The target was a globin from Arcobacteraceae.

Target sequence: MDYKISKTTFGEKPHFELPKPLFYKELGEKGLVELFNKFYDLLVESDISNFFPQDEKELAKVKAHNVKFFIEACGGPKYYSEEVGHFDMMKAHEPFSITEKARTEWLGCMQEVLKDVKISEEAKKSFWEYLEKFSKHTVNVDTGIKLPEDIVKV

Starting nanobody, numbered sequentially along its chain: QVQLQESGGGLVQPGGSLRLSCAASGFTFSDYVLYWVRQAPGEGREWVSVIQRDGGKKYYADSVKGRFTIARDNVKNTLYLLMDSLKSDDTAVYYCAALKYPDLFVPGLAHWGQGTQVTVSS

Predicted complex (target, then binder):
């Protein structure tokens, strides 16, 4: 499986498909939780660690909350929307500067943990294509222009 | 313990005004981005307004732009929503929320208040 990361053109909102049901079927809810536990453990050691709590107790809450989003996206139970309701992803991220570099680092950490997962290449490809396209929607900083009011230090 | 407590809701006639407050404790208030979110009867939660940590950049939903004003006082650890020209469509429970750590591609875990009811009745 070639985990390609294509560069975001500033302002693009590419069409994406949710992961195929076979990803959730093969990995299961427990497997998704384990995948995301490892993923967040990498993220707190990464160049974007400032976006995540370093306290173990707070990090555990973030892990548990955020995996619900991906469980639902992959066709699992609707834990996230039942807990959070309708909440505009774009508006939620507007106060935070989300750069292409941050996107690349985030995807790179996921790429690393996916390599060791024992599921079909079709399932992995489906999940990766979703993440790669979906993540472009939240990039809100043009790397050629520095916007002082849009820069949020975490 | 972390607490967010909304107040200032009530019954108001169309065209009226209200000021909501959200008192915060148990966390470093100035480190957090703050939101007002509302939930009308039988509907999901709807984003209303958000304010950056230092109070600089403010964002509003199109449905409230020009009528609502968000503000924060980092000395008193209080978030405000000034609501003018209220309409029946503004009837909802209003929640404040505080977020420090966005997951880059998920809205992230926020602290939420208990809500305050705003009713705009003709």
């Amino acid at each position: 499986m070639d985990y390609k990361i294509s560069k975001t053109t500033f302002g693009e909102k590419p069409h994406f498909e949710l992961p195929k049901p076979l990803f959730y079927k093969e990995l299961g809810e427990k497997g998704l939780v384990e995948l995301f536990n490892k993923f967040y453990d990498l993220l707190v050691e990464s160049d974007i660690s400032n976006f995540f709590p370093q306290d173990e107790k707070e990090l555990a809450k973030v892990k548990a909350h955020n995996v619900k989003f991906f469980i639902e996206a992959c066709g699992g139970p609707k834990y996230y929307s039942e807990e959070v309701g309708h909440f505009d992803m774009m508006k939620a991220h507007e106060p935070f500067s989300i750069t292409e570099k941050a996107r690349t680092e985030w995807l790179g950490c996921m790429q690393e943990v996916l390599k060791d997962v024992k599921i079909s290449e079709e399932a992995k490809k489906s999940f990766w294509e979703y993440l790669e396209k979906f993540s472009k929607h939240t990039v809100n900083v043009d790397t050629g222009i520095k916007l002082p009011e849009d820069i949020v230090k975490v | 313990q972390v607490q967010l407590q909304e107040s200032g809701g009530g019954l108001v006639q169309p065209g009226g005004s209200l000021r909501l407050s959200c008192a915060a404790s148990g966390f470093t208030f100035s480190d957090y981005v703050l939101y007002w979110v509302r939930q009308a009867p039988g509907e999901g939660r709807e984003w209303v307004s958000v304010i950056q940590r230092d109070g600089g950049k403010k964002y509003y939903a199109d449905s409230v732009k020009g009528r609502f004003t968000i503000a924060r006082d980092n000395v008193k650890n209080t978030l405000y929503l000034l609501m003018d020209s209220l309409k029946s469509d503004d009837t909802a429970v209003y929640y404040c929320a505080a977020l420090k750590y966005p997951d880059l591609f998920v809205p992230g875990l926020a602290h939420w208040g208990q809500g305050t009811q705003v009713t705009v009745s003709s």

All structures and binding outcomes here came from computed predictions rather than measurements.

## Mutant 1: Y101->I

The substitution Y101->I replaced a tyrosine in the binder's CDR3 loop that rested against target F51, F52 and P53. The verdict was much poorer predicted binding, and the starting sequence remained the working design. The mutant could not be placed reliably on the target. A branched aliphatic side chain was perhaps a poor stand-in for a flat ring beside two phenylalanines and a proline.

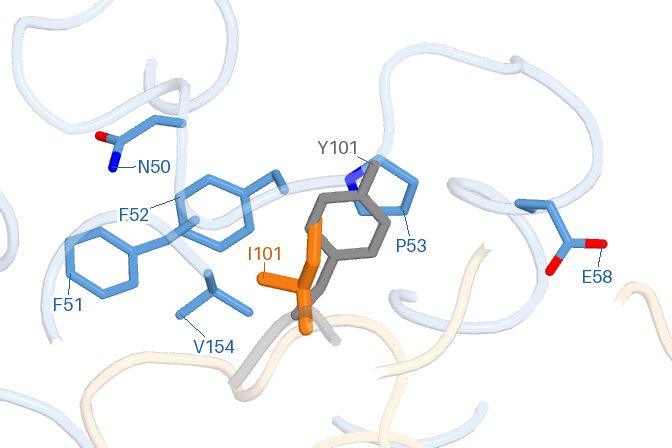
Y101->I near target F51, F52 and P53, with the old side chain in gray, the new one in orange and target residues in blue. Each close-up shows one of several predicted models, with close polar atoms joined by dashes; the text counts only contacts that most of the models share.

## Mutant 2: D103->G

Binder D103, also in CDR3, hydrogen-bonded to target Y40, N66 and W106, and through its backbone to H93. D103->G removed its side chain. Against the working design, the mutant likely tied on predicted binding, and it was not kept. Glycine made a backbone hydrogen bond with target F51, while binder F105 gained contact with target F69 and Y130. Either the aspartate's bonds contributed little, or these adjustments made up for them.

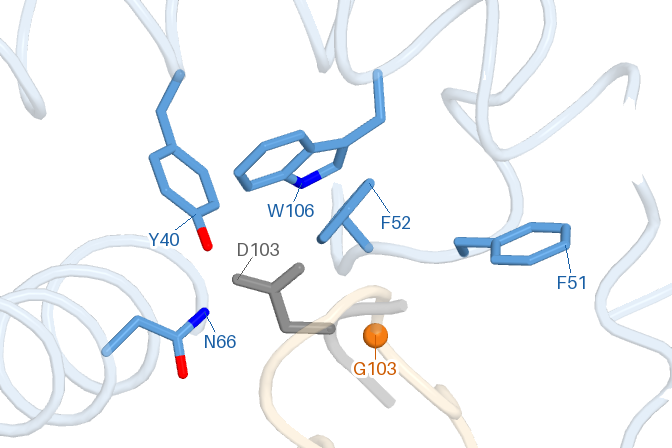
D103->G among target Y40, F51, N66 and W106.

## Mutant 3: D103->Y

D103->Y put a large ring where the aspartate had bonded to target Y40, N66 and W106. In the model, this mutant seemed to bind less strongly than the working design. No dependable binding arrangement emerged. Since glycine had been tolerated, crowding was a likelier cause than lost hydrogen bonds.

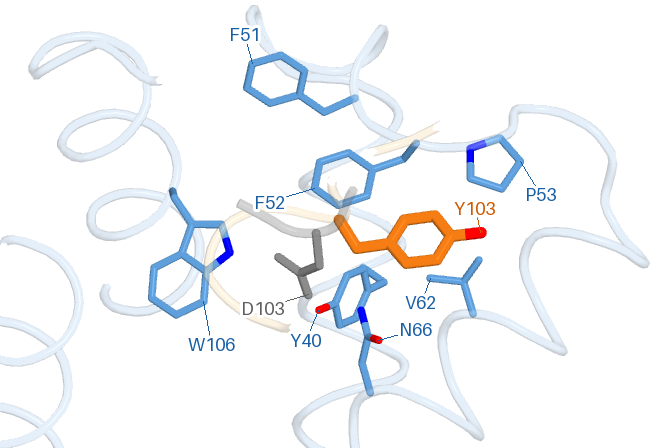
D103->Y with target Y40, F52, N66 and W106.

## Mutant 4: V33->F

In CDR1, binder V33 lay against target P95 and F96, and V33->F enlarged it. The result was poorer predicted binding. The mutant's position on the target was uncertain, but the space beside this target loop may have been too small for a phenyl ring.

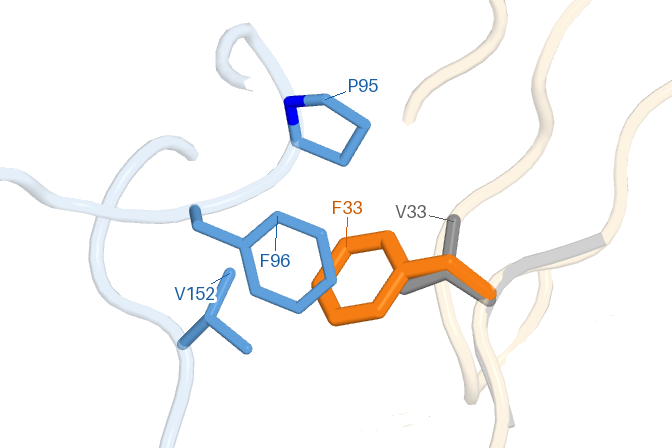
V33->F laid onto the working design's pose, beside target P95 and F96.

## Mutant 5: D103->Q

D103->Q exchanged the aspartate facing target Y40, N66 and W106 for a longer, neutral amide. Compared with the working design, it likely lost on predicted binding. Its contacts could not be assigned with confidence. Glutamine can form hydrogen bonds too, so the result suggested that polarity could not make up for excess length here.

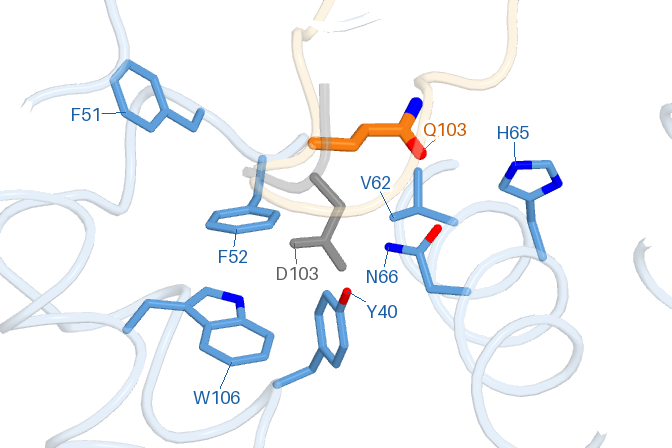
D103->Q near target Y40, H65, N66 and W106.

## Mutant 6: L104->S

Binder L104 in CDR3 nestled against target I98, A102 and W106, with its backbone bonded to H93. L104->S made it small and polar. The mutant appeared in the prediction to bind more weakly than the working design. It found no convincing placement, plausibly because serine left a hydrophobic pocket unfilled.

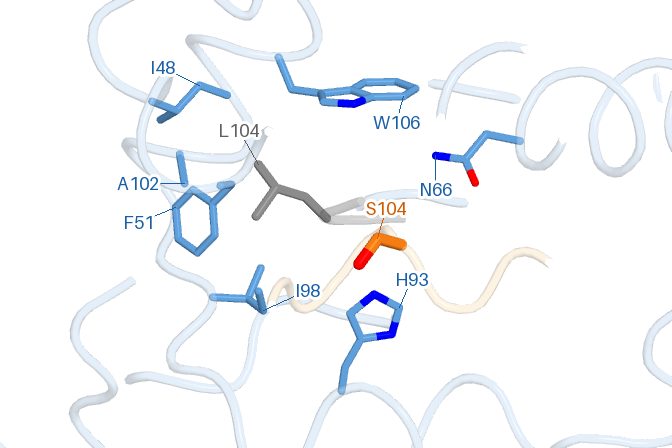
L104->S laid onto the working design's pose, near target H93, I98, A102 and W106.

## Mutant 7: Y101->V

Y101->V put a short, branched side chain in place of the ring touching target F51, F52 and P53. The outcome was poorer computed binding. As with isoleucine, the complex was uncertain, and hydrophobicity alone seemed insufficient for this patch.

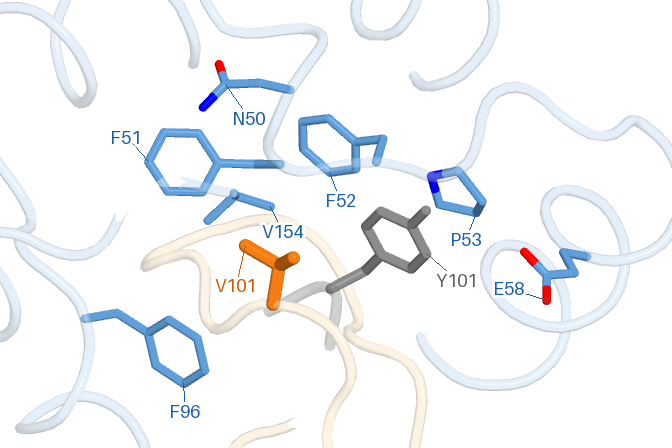
Y101->V overlaid on the working design's pose, beside target F51, F52 and P53.

## Mutant 8: P102->E

Binder P102 in CDR3 touched target F51 and F96, and P102->E introduced a flexible, charged residue there. Against the working design, it likely lost by a wide margin in predicted binding. No trustworthy pose was obtained. Burying a carboxylate between phenylalanines was probably costly, and removing proline may also have loosened the loop.

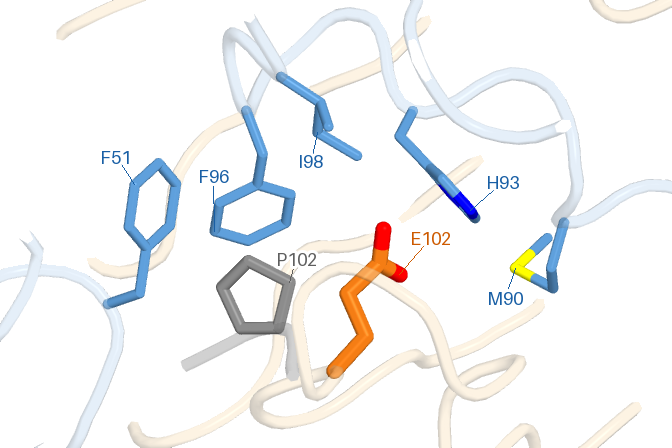
P102->E among target F51, H93, F96 and I98.

## Mutant 9: Y101->F

Y101->F removed only the hydroxyl from the ring lying on target F51, F52 and P53. The modelled mutant seemed to bind about as strongly as the working design, which kept its tyrosine. Phenylalanine met the same three residues, implying that the ring mattered and the hydroxyl was dispensable.

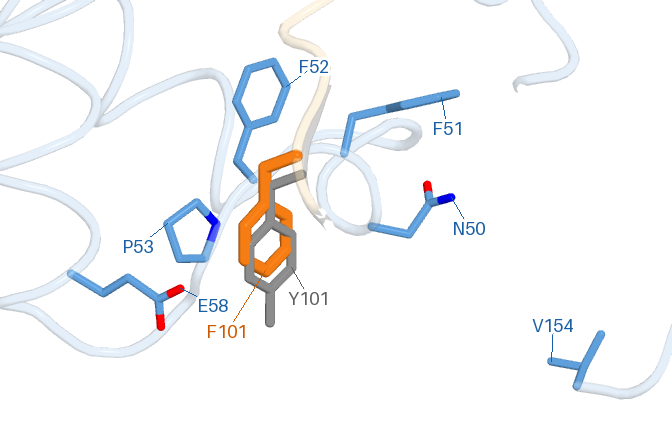
Y101->F beside target F51, F52 and P53.

## Mutant 10: V106->P

V106->P altered a CDR3 residue in contact with target N66, F69, F70 and Y80. The verdict was greatly improved predicted binding, and this mutant became the working design.

Proline touched the same four residues, but its neighbors shifted. Binder F105 gained packing against target F69 and M89, while binder D103 traded its bonds to target H93 and W106 for a backbone bond with F51. Binder Y35 lost contact with target F87. Because proline restricts backbone rotation, it may have held CDR3 in a shape that fitted the site.

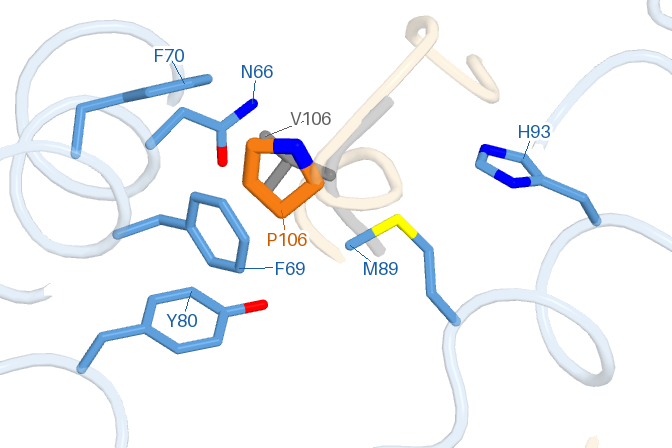
V106->P among target N66, F69, F70 and Y80.

## Mutant 11: V33->N

V33->N placed a compact amide where valine had touched target P95 and F96. Against the working design, it likely won on predicted binding, and it was carried forward alongside P106. Asparagine kept both contacts, and binder Y35, P102 and L104 gained packing with target F87, I98 and T138, respectively. No new hydrogen bond explained the gain, although a small polar residue may have let the surrounding interface settle more closely.

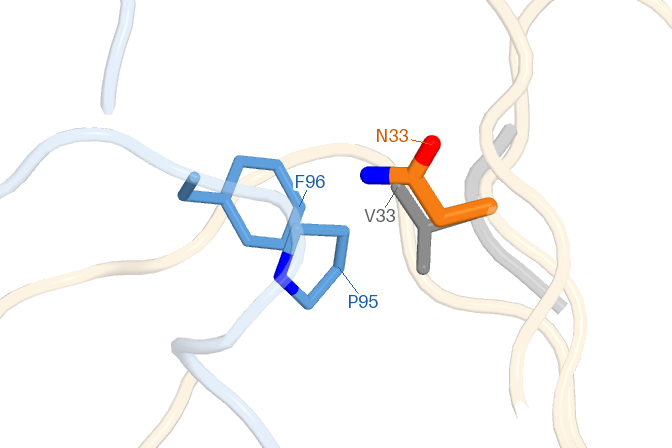
V33->N next to target P95 and F96.

## Mutant 12: P106->I

P106->I returned a branched side chain to the position facing target N66, F69, F70 and Y80. This mutant was predicted to bind far less strongly than the working design. Isoleucine retained those partners and added target M89, yet binder F105 lost M89, and both L104 and F105 lost target T138. With valine and isoleucine both trailing proline, backbone shape appeared more important than hydrophobic bulk.

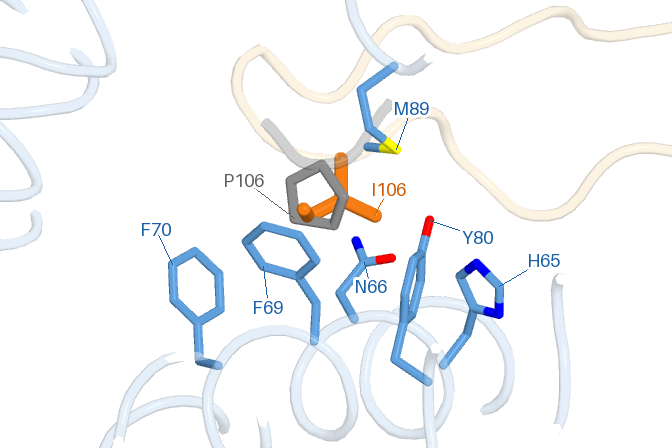
P106->I with target N66, F69, F70, Y80 and M89.

## Mutant 13: L104->I

By this stage, binder L104 contacted target R103, W106 and T138. L104->I moved the side chain's branch point. Predicted binding was essentially unaffected, and leucine stayed. Isoleucine kept target W106, T138 and the backbone bond to H93, and touched F51 and A102 instead of R103. The pocket apparently accepted either hydrophobic shape.

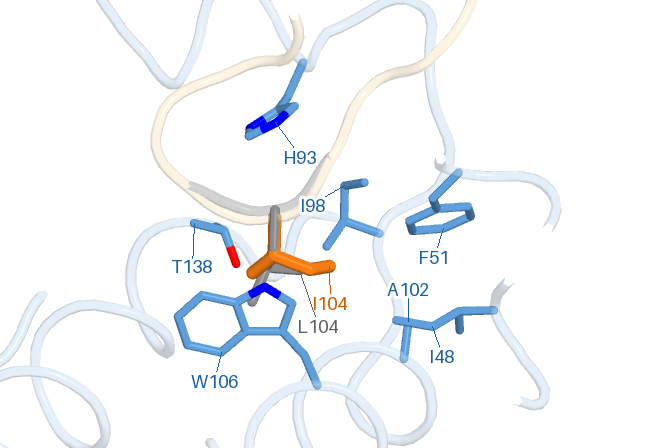
L104->I among target F51, H93, A102, W106 and T138.

## Mutant 14: Y101->R

Y101->R replaced the ring on target F51, F52 and P53 with a long, positively charged side chain. Set against the working design, it likely lost heavily on predicted binding. Arginine still reached all three residues and even formed a salt bridge with target E58. However, binder Y35 and V37 lost target F87, and binder P102 lost its backbone bond to target H93. The charge pair presumably could not compensate for the missing aromatic ring and these wider changes.

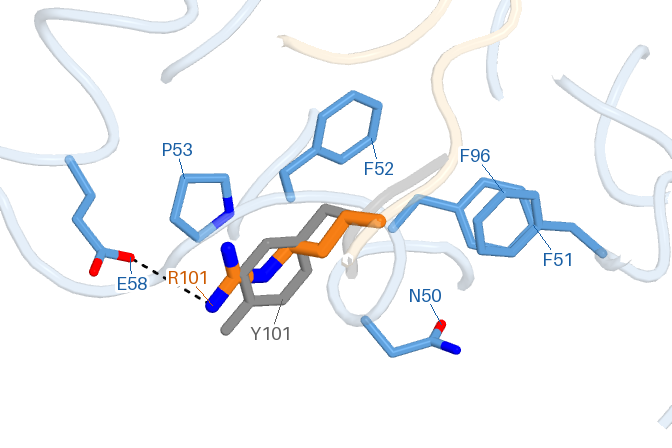
Y101->R near target F51, F52, P53 and E58.

## Mutant 15: A110->L

Binder A110, late in CDR3, had no consistent contact with the target, and A110->L lengthened it. The result was improved predicted binding, so L110 joined N33 and P106 in the working design.

Leucine only grazed target M89 and A92. In the binder's framework, however, R45 and W47 gained packing against target F87, and W47 bonded to the backbone of target D88. Binder Y35 and F105 lost target F87 and M89, respectively. The benefit was probably indirect, arising from how the framework met the target loop.

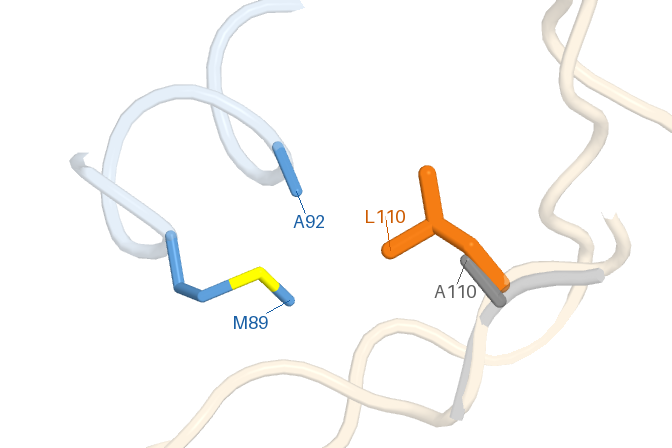
A110->L beside target M89 and A92.

## Mutant 16: P107->L

P107->L changed the CDR3 proline that sat against target M89, M90, A92 and H93. Relative to the working design, it likely lost on computed binding. Leucine gained a backbone bond to target N66 but gave up M90, and the bonds from binder W47 to target D88 and from binder P102 to target H93 disappeared. This proline, too, may have helped maintain the loop's shape.

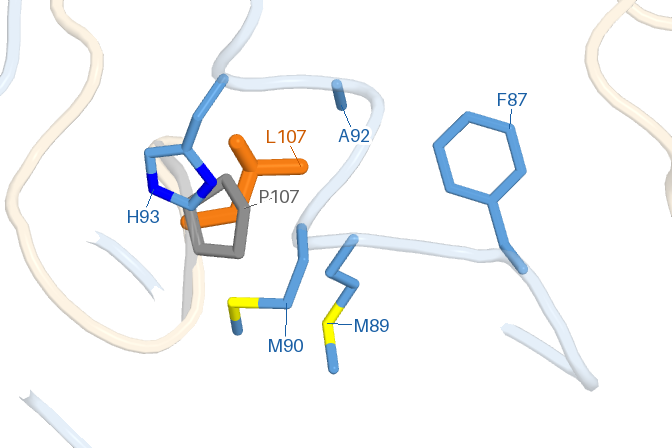
P107->L with target M89, M90, A92 and H93.

## Mutant 17: L104->D

L104->D introduced a negative charge where leucine met target R103, W106 and T138. In the model, the mutant seemed to bind far more weakly than the working design. Its placement was unresolved, but the likely cause was the cost of stripping water from a carboxylate in a largely hydrophobic pocket.

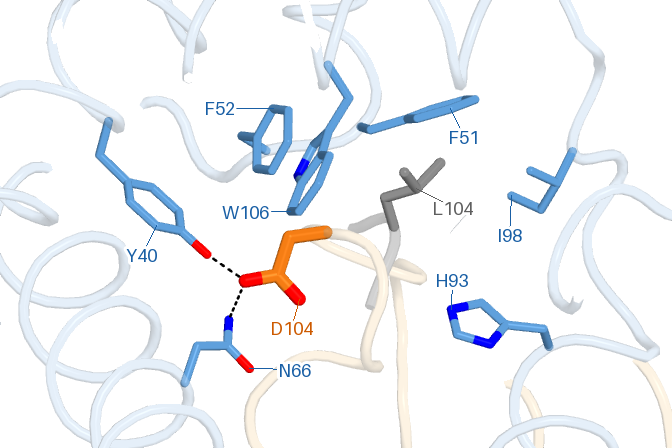
L104->D near target F51, H93, I98 and W106.

## The final design and the target's preferences

The best design overall carried V33->N + V106->P + A110->L and was predicted to bind far better than the starting nanobody.

Final sequence: QVQLQESGGGLVQPGGSLRLSCAASGFTFSDYNLYWVRQAPGEGREWVSVIQRDGGKKYYADSVKGRFTIARDNVKNTLYLLMDSLKSDDTAVYYCAALKYPDLFPPGLLHWGQGTQVTVSS

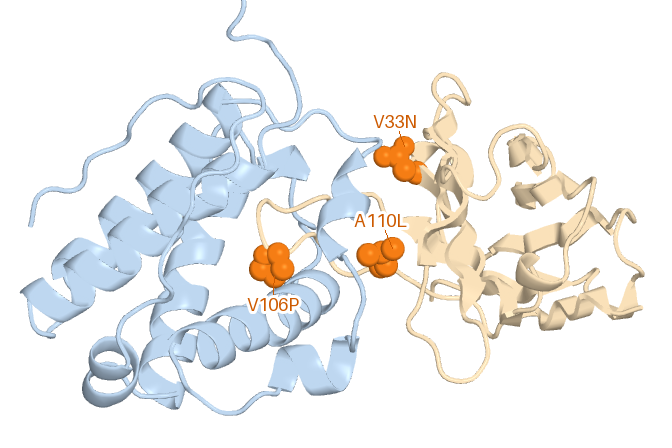
The final complex, with the target in pale blue, the binder in pale orange and the side chains changed from the start as orange spheres.

The predictions favored an interface carried by binder CDR3 residues 101 to 107. They called for an aromatic ring at 101 against target F51, F52 and P53, and leucine or isoleucine at 104 beside target W106. Proline was preferred over the alternatives tried at 102, 106 and 107, probably for loop shape as well as packing. Binder F105 lay among target F69, F70, W106, Y130 and F134, although no substitution tested its importance.

Around this core, the predictions favored asparagine at binder position 33 and leucine at 110, with the framework resting on target F87. Binder position 103 accepted aspartate or glycine. The modelled choices to avoid were larger residues at 103, a bulky ring at 33, nonaromatic residues at 101, negative charge at 102, and polar or charged residues at 104.